Residue replacements in a minibinder against a HicB-like antitoxin

The target was the HicB-like antitoxin of toxin-antitoxin system domain-containing protein from Aerococcus.

Target sequence: MYLYYAIFTPSAGQFAIEFPDLEGAFSCGEDMDEALYMAKDLLEGWLIIAEEEGDPIPTPSLPDDLLVPEDALVLPIEVDLAQAKKKHFPSAE

Starting binder sequence: QARRRRKLLAQKEILEEKNGEKMPPHVEKLVEEFANSPDISDEEFDALYFKIMRAFRSFVKEARQ

A model of the two together, with the target as the first chain:
């Protein structure tokens, strides 16, 4: 089980998504529901590829340590990596 | 599928802006193929998605030097 905080920044009627602890982890969503879905999807993909390539998994920052814009939201995103791999690679026999 | 296509396009633009350089041509081709592949199975879609995600990760790693 992995938990990272994502920053959701309103922009032009949408949400920009960033995981500050995860290099290159950016996405977007048309509304808050889509942004939450996209954030989870992004985190799943990032972790799967990092494990696959043998890269170290970063330690999550505490929400109080993040630089959050005034109009942005910070929400925890959780991923069960084993479950995520099953979802995307169900026939890994 | 439409949500992940939009996400990848946005992610590509953000990464290019942050790194100050364009993606390699082969990565841009993959993104175009993904954007123009409206009728593929969920398995094929996930394979292309992860192929592009891997390419983006390599791009970020190279720019980090």
């Amino acid at each position: 089980m992995y938990l990272y905080y994502a920053i959701f920044t309103p922009s032009a009627g949408q949400f920009a998504i960033e995981f500050p602890d995860l290099e290159g982890a950016f996405s977007c969503g048309e509304d808050m529901d889509e942004a939450l879905y996209m954030a989870k999807d992004l985190l799943e993909g990032w972790l799967i590829i990092a494990e696959e390539e043998g890269d170290p998994i970063p330690t999550p920052s505490l929400p109080d340590d993040l630089l959050v814009p005034e109009d942005a939201l910070v929400l925890p995103i959780e991923v069960d990596l084993a479950q995520a791999k099953k979802k995307h690679f169900p026939s890994a026999e | 599928q439409a949500r992940r296509r939009r996400k990848l396009l946005a992610q590509k633009e953000i990464l290019e802006e942050k790194n100050g350089e364009k993606m390699p041509p082969h990565v841009e081709k993959l993104v175009e193929e993904f954007a123009n592949s409206p009728d593929i199975s969920d398995e094929e879609f996930d394979a292309l998605y992860f192929k592009i995600m891997r390419a983006f990760r390599s791009f970020v790693k190279e720019a980090r030097q």

The structures and binding effects described here, however plausible, were predicted and not measured.

In the first variant, R54K replaced a binder arginine that lay against target Ile49 and formed a salt bridge with Glu52. Taken on its own, it appeared binding-neutral in the prediction and was not retained. Lysine kept both partners, suggesting that either positive side chain could serve.

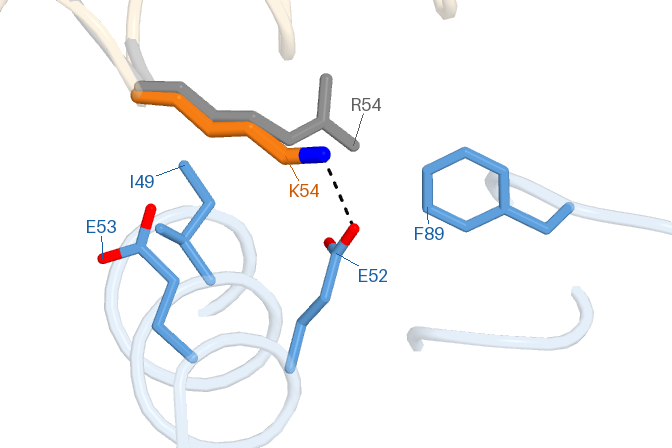
R54K near target Ile49 and Glu52, with the old side chain gray, the new one orange and target residues blue. Throughout, dashed lines are the polar contacts of just the one model drawn; the text counts only contacts that most of the models share.

R3M replaced an arginine that rested on target Glu34, Tyr37 and Met38 and paired with the glutamate's charge. Introduced into this binder, it was a neutral change for predicted binding and was set aside. Methionine covered the same residues without the salt bridge, which therefore seemed dispensable.

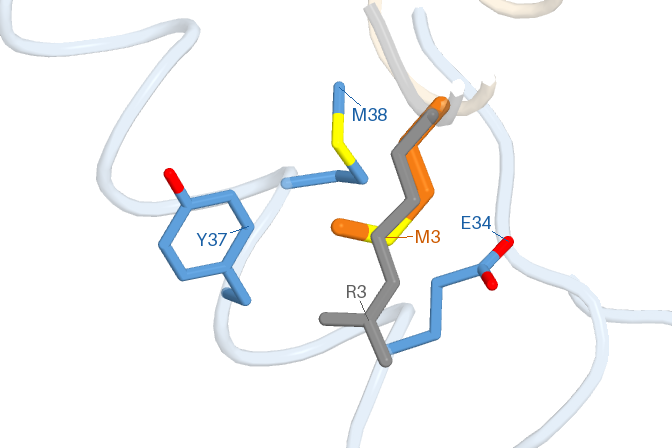
R3M beside target Glu34, Tyr37 and Met38.

R3S+Q11V altered the same arginine along with binder Gln11, which hydrogen-bonded to the backbone of target Gly24. The pair left modelled binding essentially unchanged and was not kept. Binder Ser3 hydrogen-bonded to target Glu34, while Val11 only grazed target Phe26 and Ser27. Both replacements seemed tolerated, although opposing effects could have cancelled.

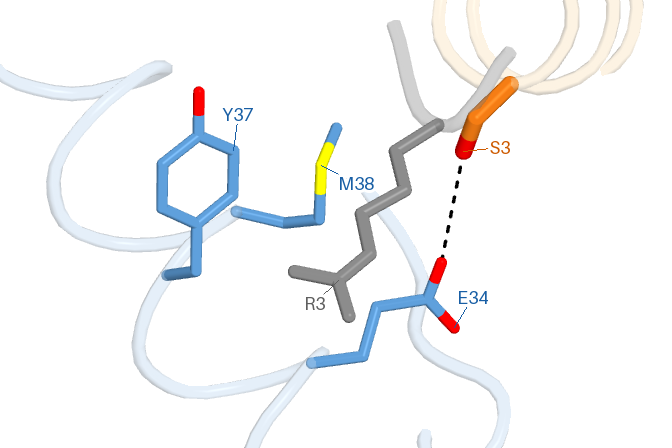
R3S beside target Glu34, Tyr37 and Met38.

R64K changed an arginine near the binder's C-terminus that formed a salt bridge with target Glu23. By itself, it appeared neutral for computed binding, and the parent sequence stood. Lysine reproduced the interaction, probably because it preserved the charge and much of the reach.

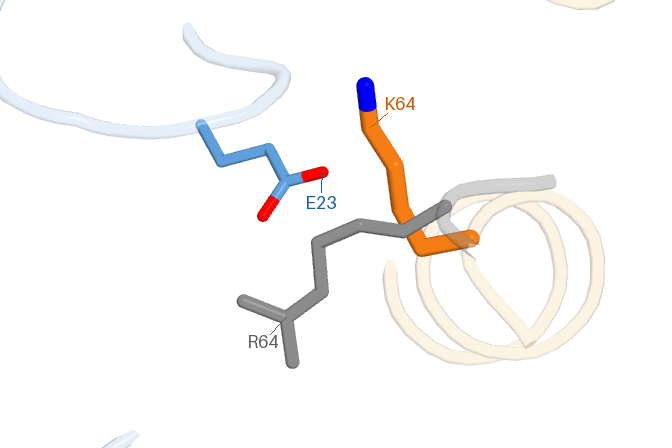
R64K beside target Glu23.

N19Y+R64N replaced that arginine together with binder Asn19, which had no consistent contact with the target. In this binder, the pair was a predicted improvement and entered the parent sequence. Binder Asn64 hydrogen-bonded to target Glu23, and the new tyrosine brushed target Glu23, Gly24 and Phe26. Fuller coverage of this patch may have helped, but neither replacement could be credited separately.

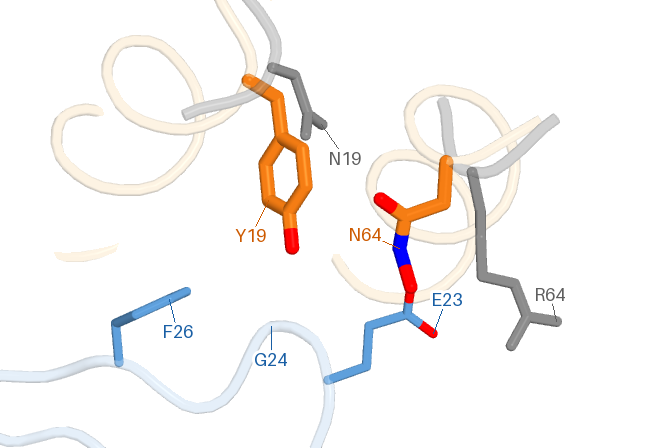
N19Y+R64N around target Glu23, Gly24 and Phe26.

F50N+R54K combined the earlier replacement opposite target Ile49 and Glu52 with one at binder Phe50, whose ring sat among target Gly45, Ile48, Ile49, His88 and Phe89. The pair weakened predicted binding and was discarded. The binder could not be placed reliably, so its new contacts were unknown. Since R54K had been neutral earlier, loss of the ring from a largely hydrophobic site was the likelier cause.

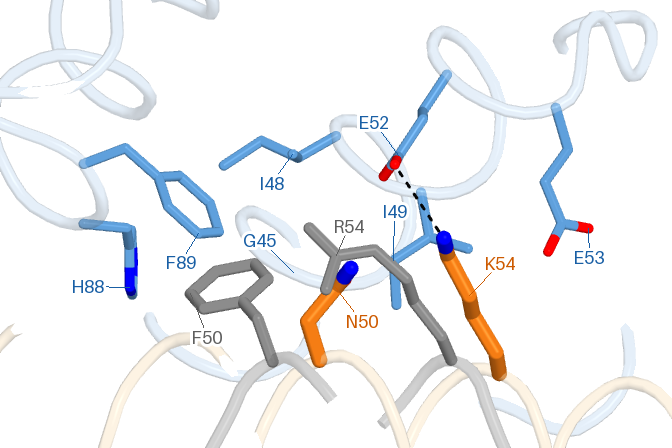
F50N+R54K with target Gly45, Ile48, Ile49, Glu52, His88 and Phe89.

Q11A removed a binder amide that now hydrogen-bonded to the backbone of target Phe26. Taken on its own, it appeared to disfavor modelled binding, so glutamine stayed. Alanine scarcely reached that phenylalanine. Because valine had been tolerated in an earlier pair, reduced bulk may have mattered alongside the missing hydrogen bond.

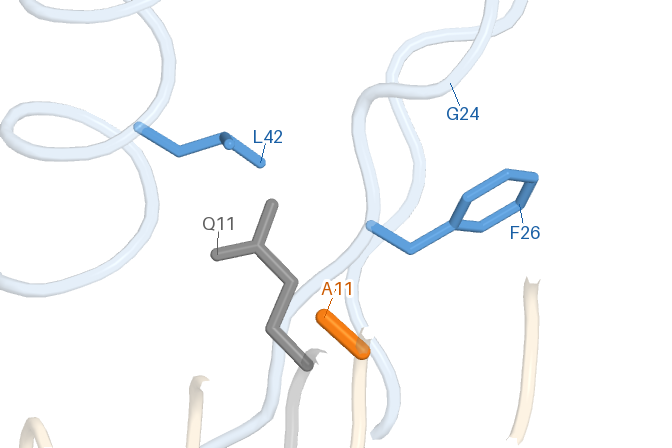
Q11A near target Gly24, Phe26 and Leu42.

K7G removed a lysine side chain in the binder's first helix that touched target Cys28 and Met38 and formed a salt bridge with Glu34. Introduced here, it improved predicted binding and was carried forward. Glycine made only glancing contact with the target, but binder Ala10 now met target Cys28, and binder Arg4 and Arg6 settled against target Asp41 and Glu30, respectively. Although glycine usually destabilizes helices, removing a long side chain may have let this one fit the target strand more closely.

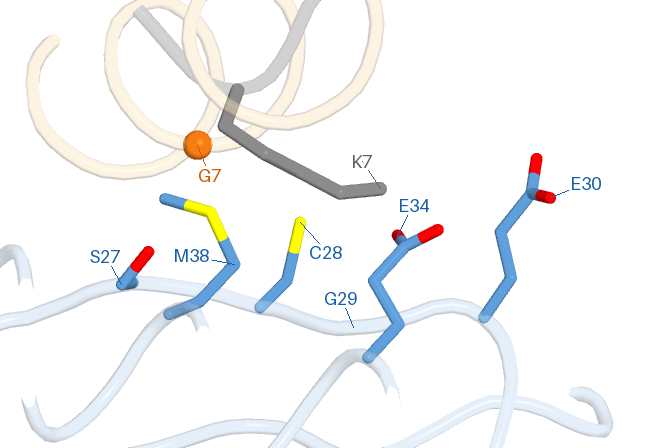
K7G facing target Ser27, Cys28, Glu30, Glu34 and Met38.

I14A+D46S replaced binder Ile14, which leaned on target Phe26, and binder Asp46, which hydrogen-bonded to target His88. The pair greatly strengthened predicted binding and gave the new parent sequence. The alanine still touched Phe26, and the serine bonded to the histidine's backbone. Binder Ala10 also reached target Ser27, and binder Lys18 gained a salt bridge with target Glu23. A closer fit or less negative charge near an acidic target could have contributed, but the two replacements were not separated.

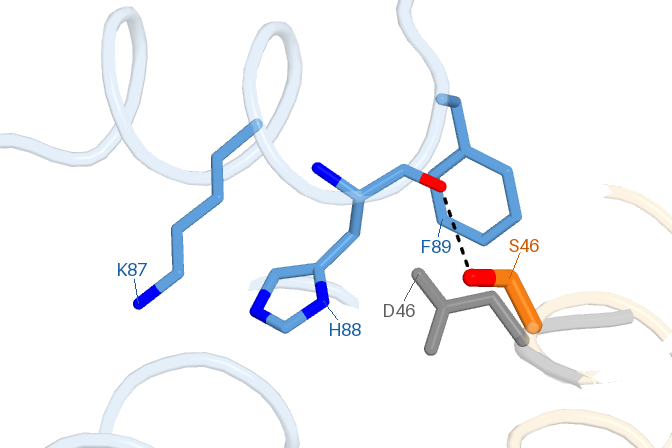
D46S beside target Lys87, His88 and Phe89.

S46N+M53L changed that serine, bonded to the target His88 backbone, and binder Met53, which lay over target Gly45. Taken together, they appeared to disfavor computed binding and were dropped. Asparagine kept the hydrogen bond and leucine touched target Ile49 instead, while binder Arg4 lost contact with target Tyr37 and Met38. This suggested a less favorable seating of the binder.

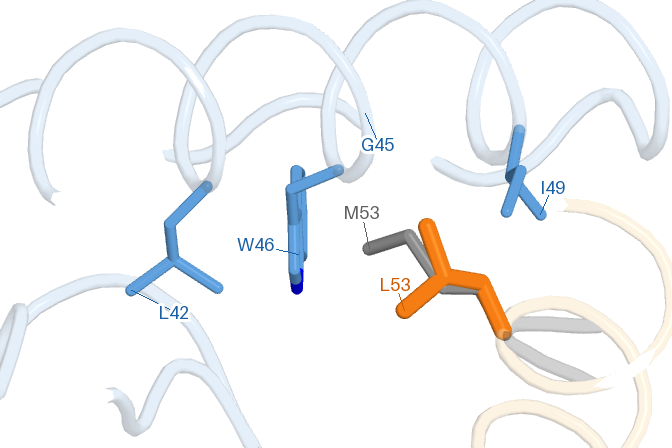
M53L among target Leu42, Gly45, Trp46 and Ile49.

S46N alone altered the same partner of target His88. In this binder, it was a major setback for predicted binding, and serine was retained. The backbone bond again survived, and binder Arg4 again left target Tyr37 and Met38. With the aspartate result, this suggested that a small side chain fitted best, although the contacts did not explain why S46N fared worse without M53L.

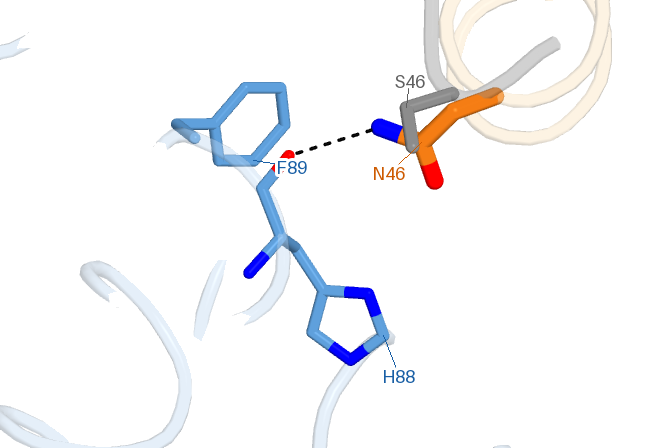
S46N beside target His88 and Phe89.

E32D+S37R replaced Glu32 in the binder's second helix and Ser37 in the following loop, neither of which consistently touched the target. The pair sharply weakened modelled binding and was rejected. The new residues also stayed clear of the target, yet binder Arg4 lost its packing against target Tyr37, Met38 and Asp41. An indirect effect on the binder's fold was possible, but local contacts offered no explanation.

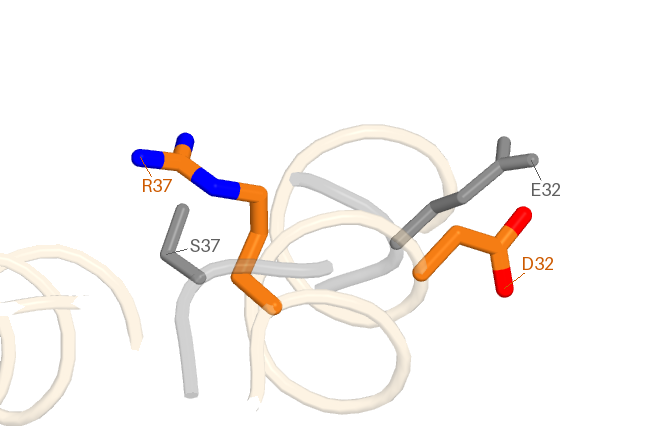
E32D+S37R, with no target residue near enough to be drawn.

V60I enlarged a binder valine that rested against target Glu23. On its own, it appeared neutral for predicted binding and was not adopted. Isoleucine made the same contact, so its extra carbon probably found little more to cover.

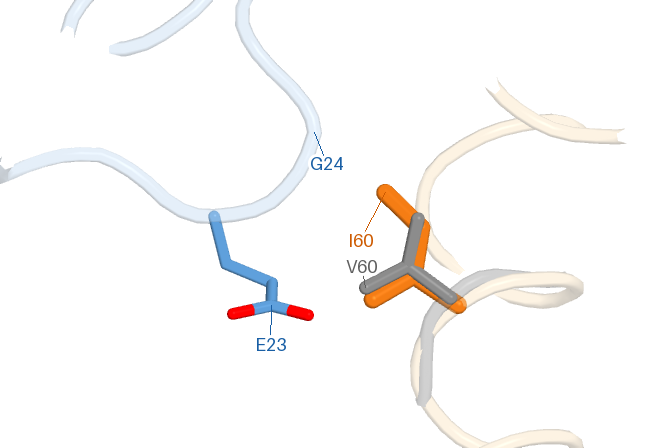
V60I beside target Glu23 and Gly24.

R4Y replaced an arginine that lay along target Tyr37 and Met38, formed a salt bridge with Asp41 and hydrogen-bonded to His88. Introduced into the parent sequence, it was a setback for computed binding and was not kept. The new tyrosine hydrogen-bonded to target Tyr37 and touched Asp41, which apparently did not make up for the lost charge pairing and wider reach.

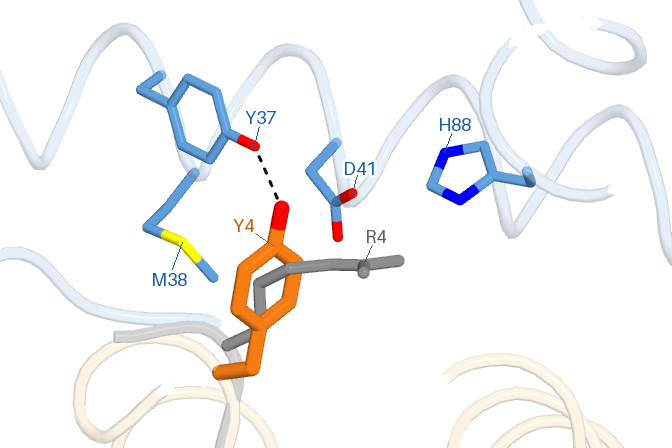
R4Y among target Tyr37, Met38, Asp41 and His88.

R3W changed the binder arginine that still covered target Glu34, Tyr37 and Met38. It greatly weakened predicted binding and was discarded. Tryptophan kept these partners and hydrogen-bonded to the glutamate, but binder Arg4 lost packing against target Tyr37 and Asp41. As methionine and serine had been tolerated earlier, the bulky ring probably disturbed its neighbor.

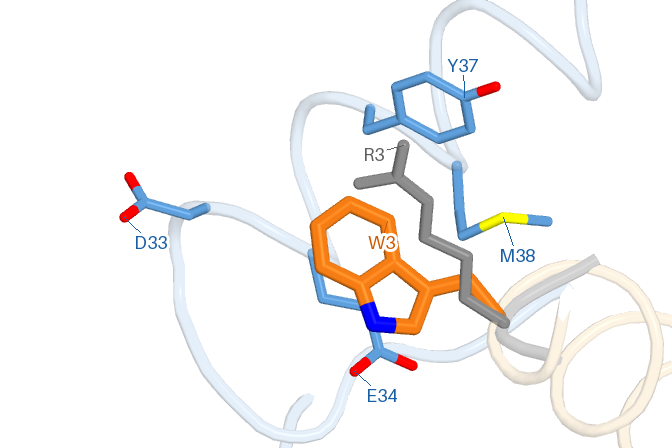
R3W beside target Asp33, Glu34, Tyr37 and Met38.

Q11A+M53L replaced binder Gln11, now bonded to the target Gly24 backbone and touching Phe26, and binder Met53, over target Gly45. Together they appeared strongly to disfavor modelled binding, and neither was retained. Alanine touched target Phe26 without the hydrogen bond, leucine shifted to target Ile49, and binder Arg4 again lost packing. Q11A probably contributed, given its earlier result, but the share of M53L remained uncertain.

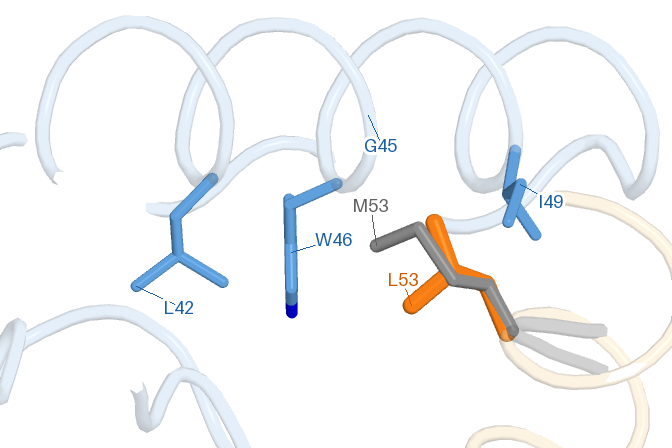
M53L near target Leu42, Gly45, Trp46 and Ile49.

R6A shortened an arginine that formed salt bridges with target Glu30 and Glu34. In this binder, it was a severe setback for predicted binding, so arginine stayed. Alanine only skimmed target Cys28. Binder Arg3 took up a salt bridge with target Glu34, but apparently could not substitute for a charge placed between both glutamates.

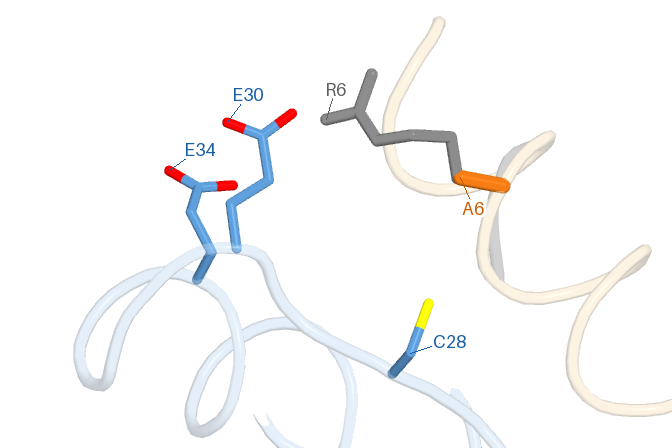
R6A near target Cys28, Glu30 and Glu34.

R54E reversed the charge of the arginine that touched target Ile49 and paired with Glu52. It weakened computed binding and was rejected. The new glutamate still reached the isoleucine but lay close to target Glu52. Since lysine had been tolerated, exchanging attraction for repulsion was the likely cause.

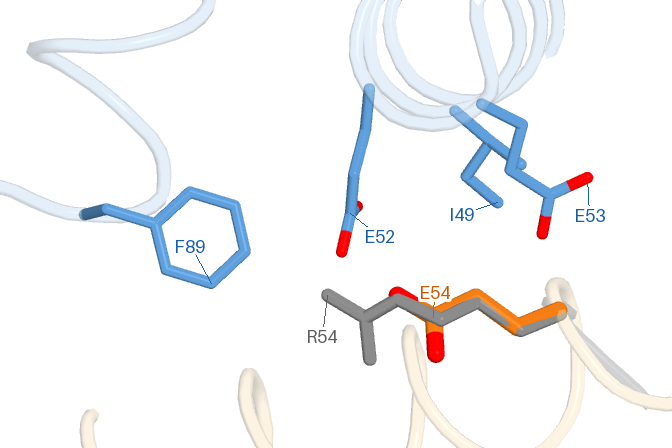
R54E near target Ile49, Glu52 and Glu53.

The best design overall carried K7G+I14A+N19Y+D46S+R64N. Its interface was modelled with confidence, and it was predicted to bind far better than the starting binder.

Final binder sequence: QARRRRGLLAQKEALEEKYGEKMPPHVEKLVEEFANSPDISDEEFSALYFKIMRAFRSFVKEANQ

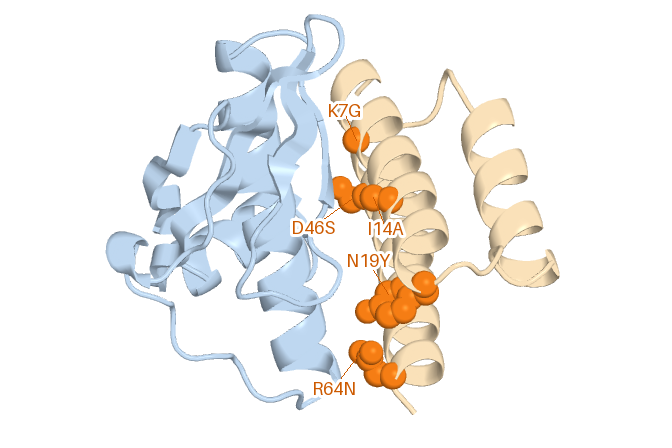
The final complex, with the target pale blue, the binder pale orange and side chains that differ from the start as orange spheres.

Overall, the predictions favored positive binder side chains facing the target's acidic residues: Arg4 opposite target Asp41, Arg6 between target Glu30 and Glu34, and arginine or lysine at position 54 opposite target Glu52. Binder Lys18, Arg57 and Lys61 formed further salt bridges but were never varied. The predictions also favored keeping the binder's hydrophobic Phe50 ring against target Ile48, Ile49 and Phe89, and its Gln11 amide against the target backbone near Gly24.

Small residues were preferred at binder positions 7 and 46, with glycine facing the target strand and serine reaching the target His88 backbone. Binder Ala14, Tyr19 and Asn64 were supported only as members of pairs. The predictions argued against tryptophan at binder position 3, alanine at 11, asparagine at 46 and probably 50, loss of the arginines at 4 and 6, and negative charge at 54. They also disfavored E32D+S37R, although both positions lay outside the interface.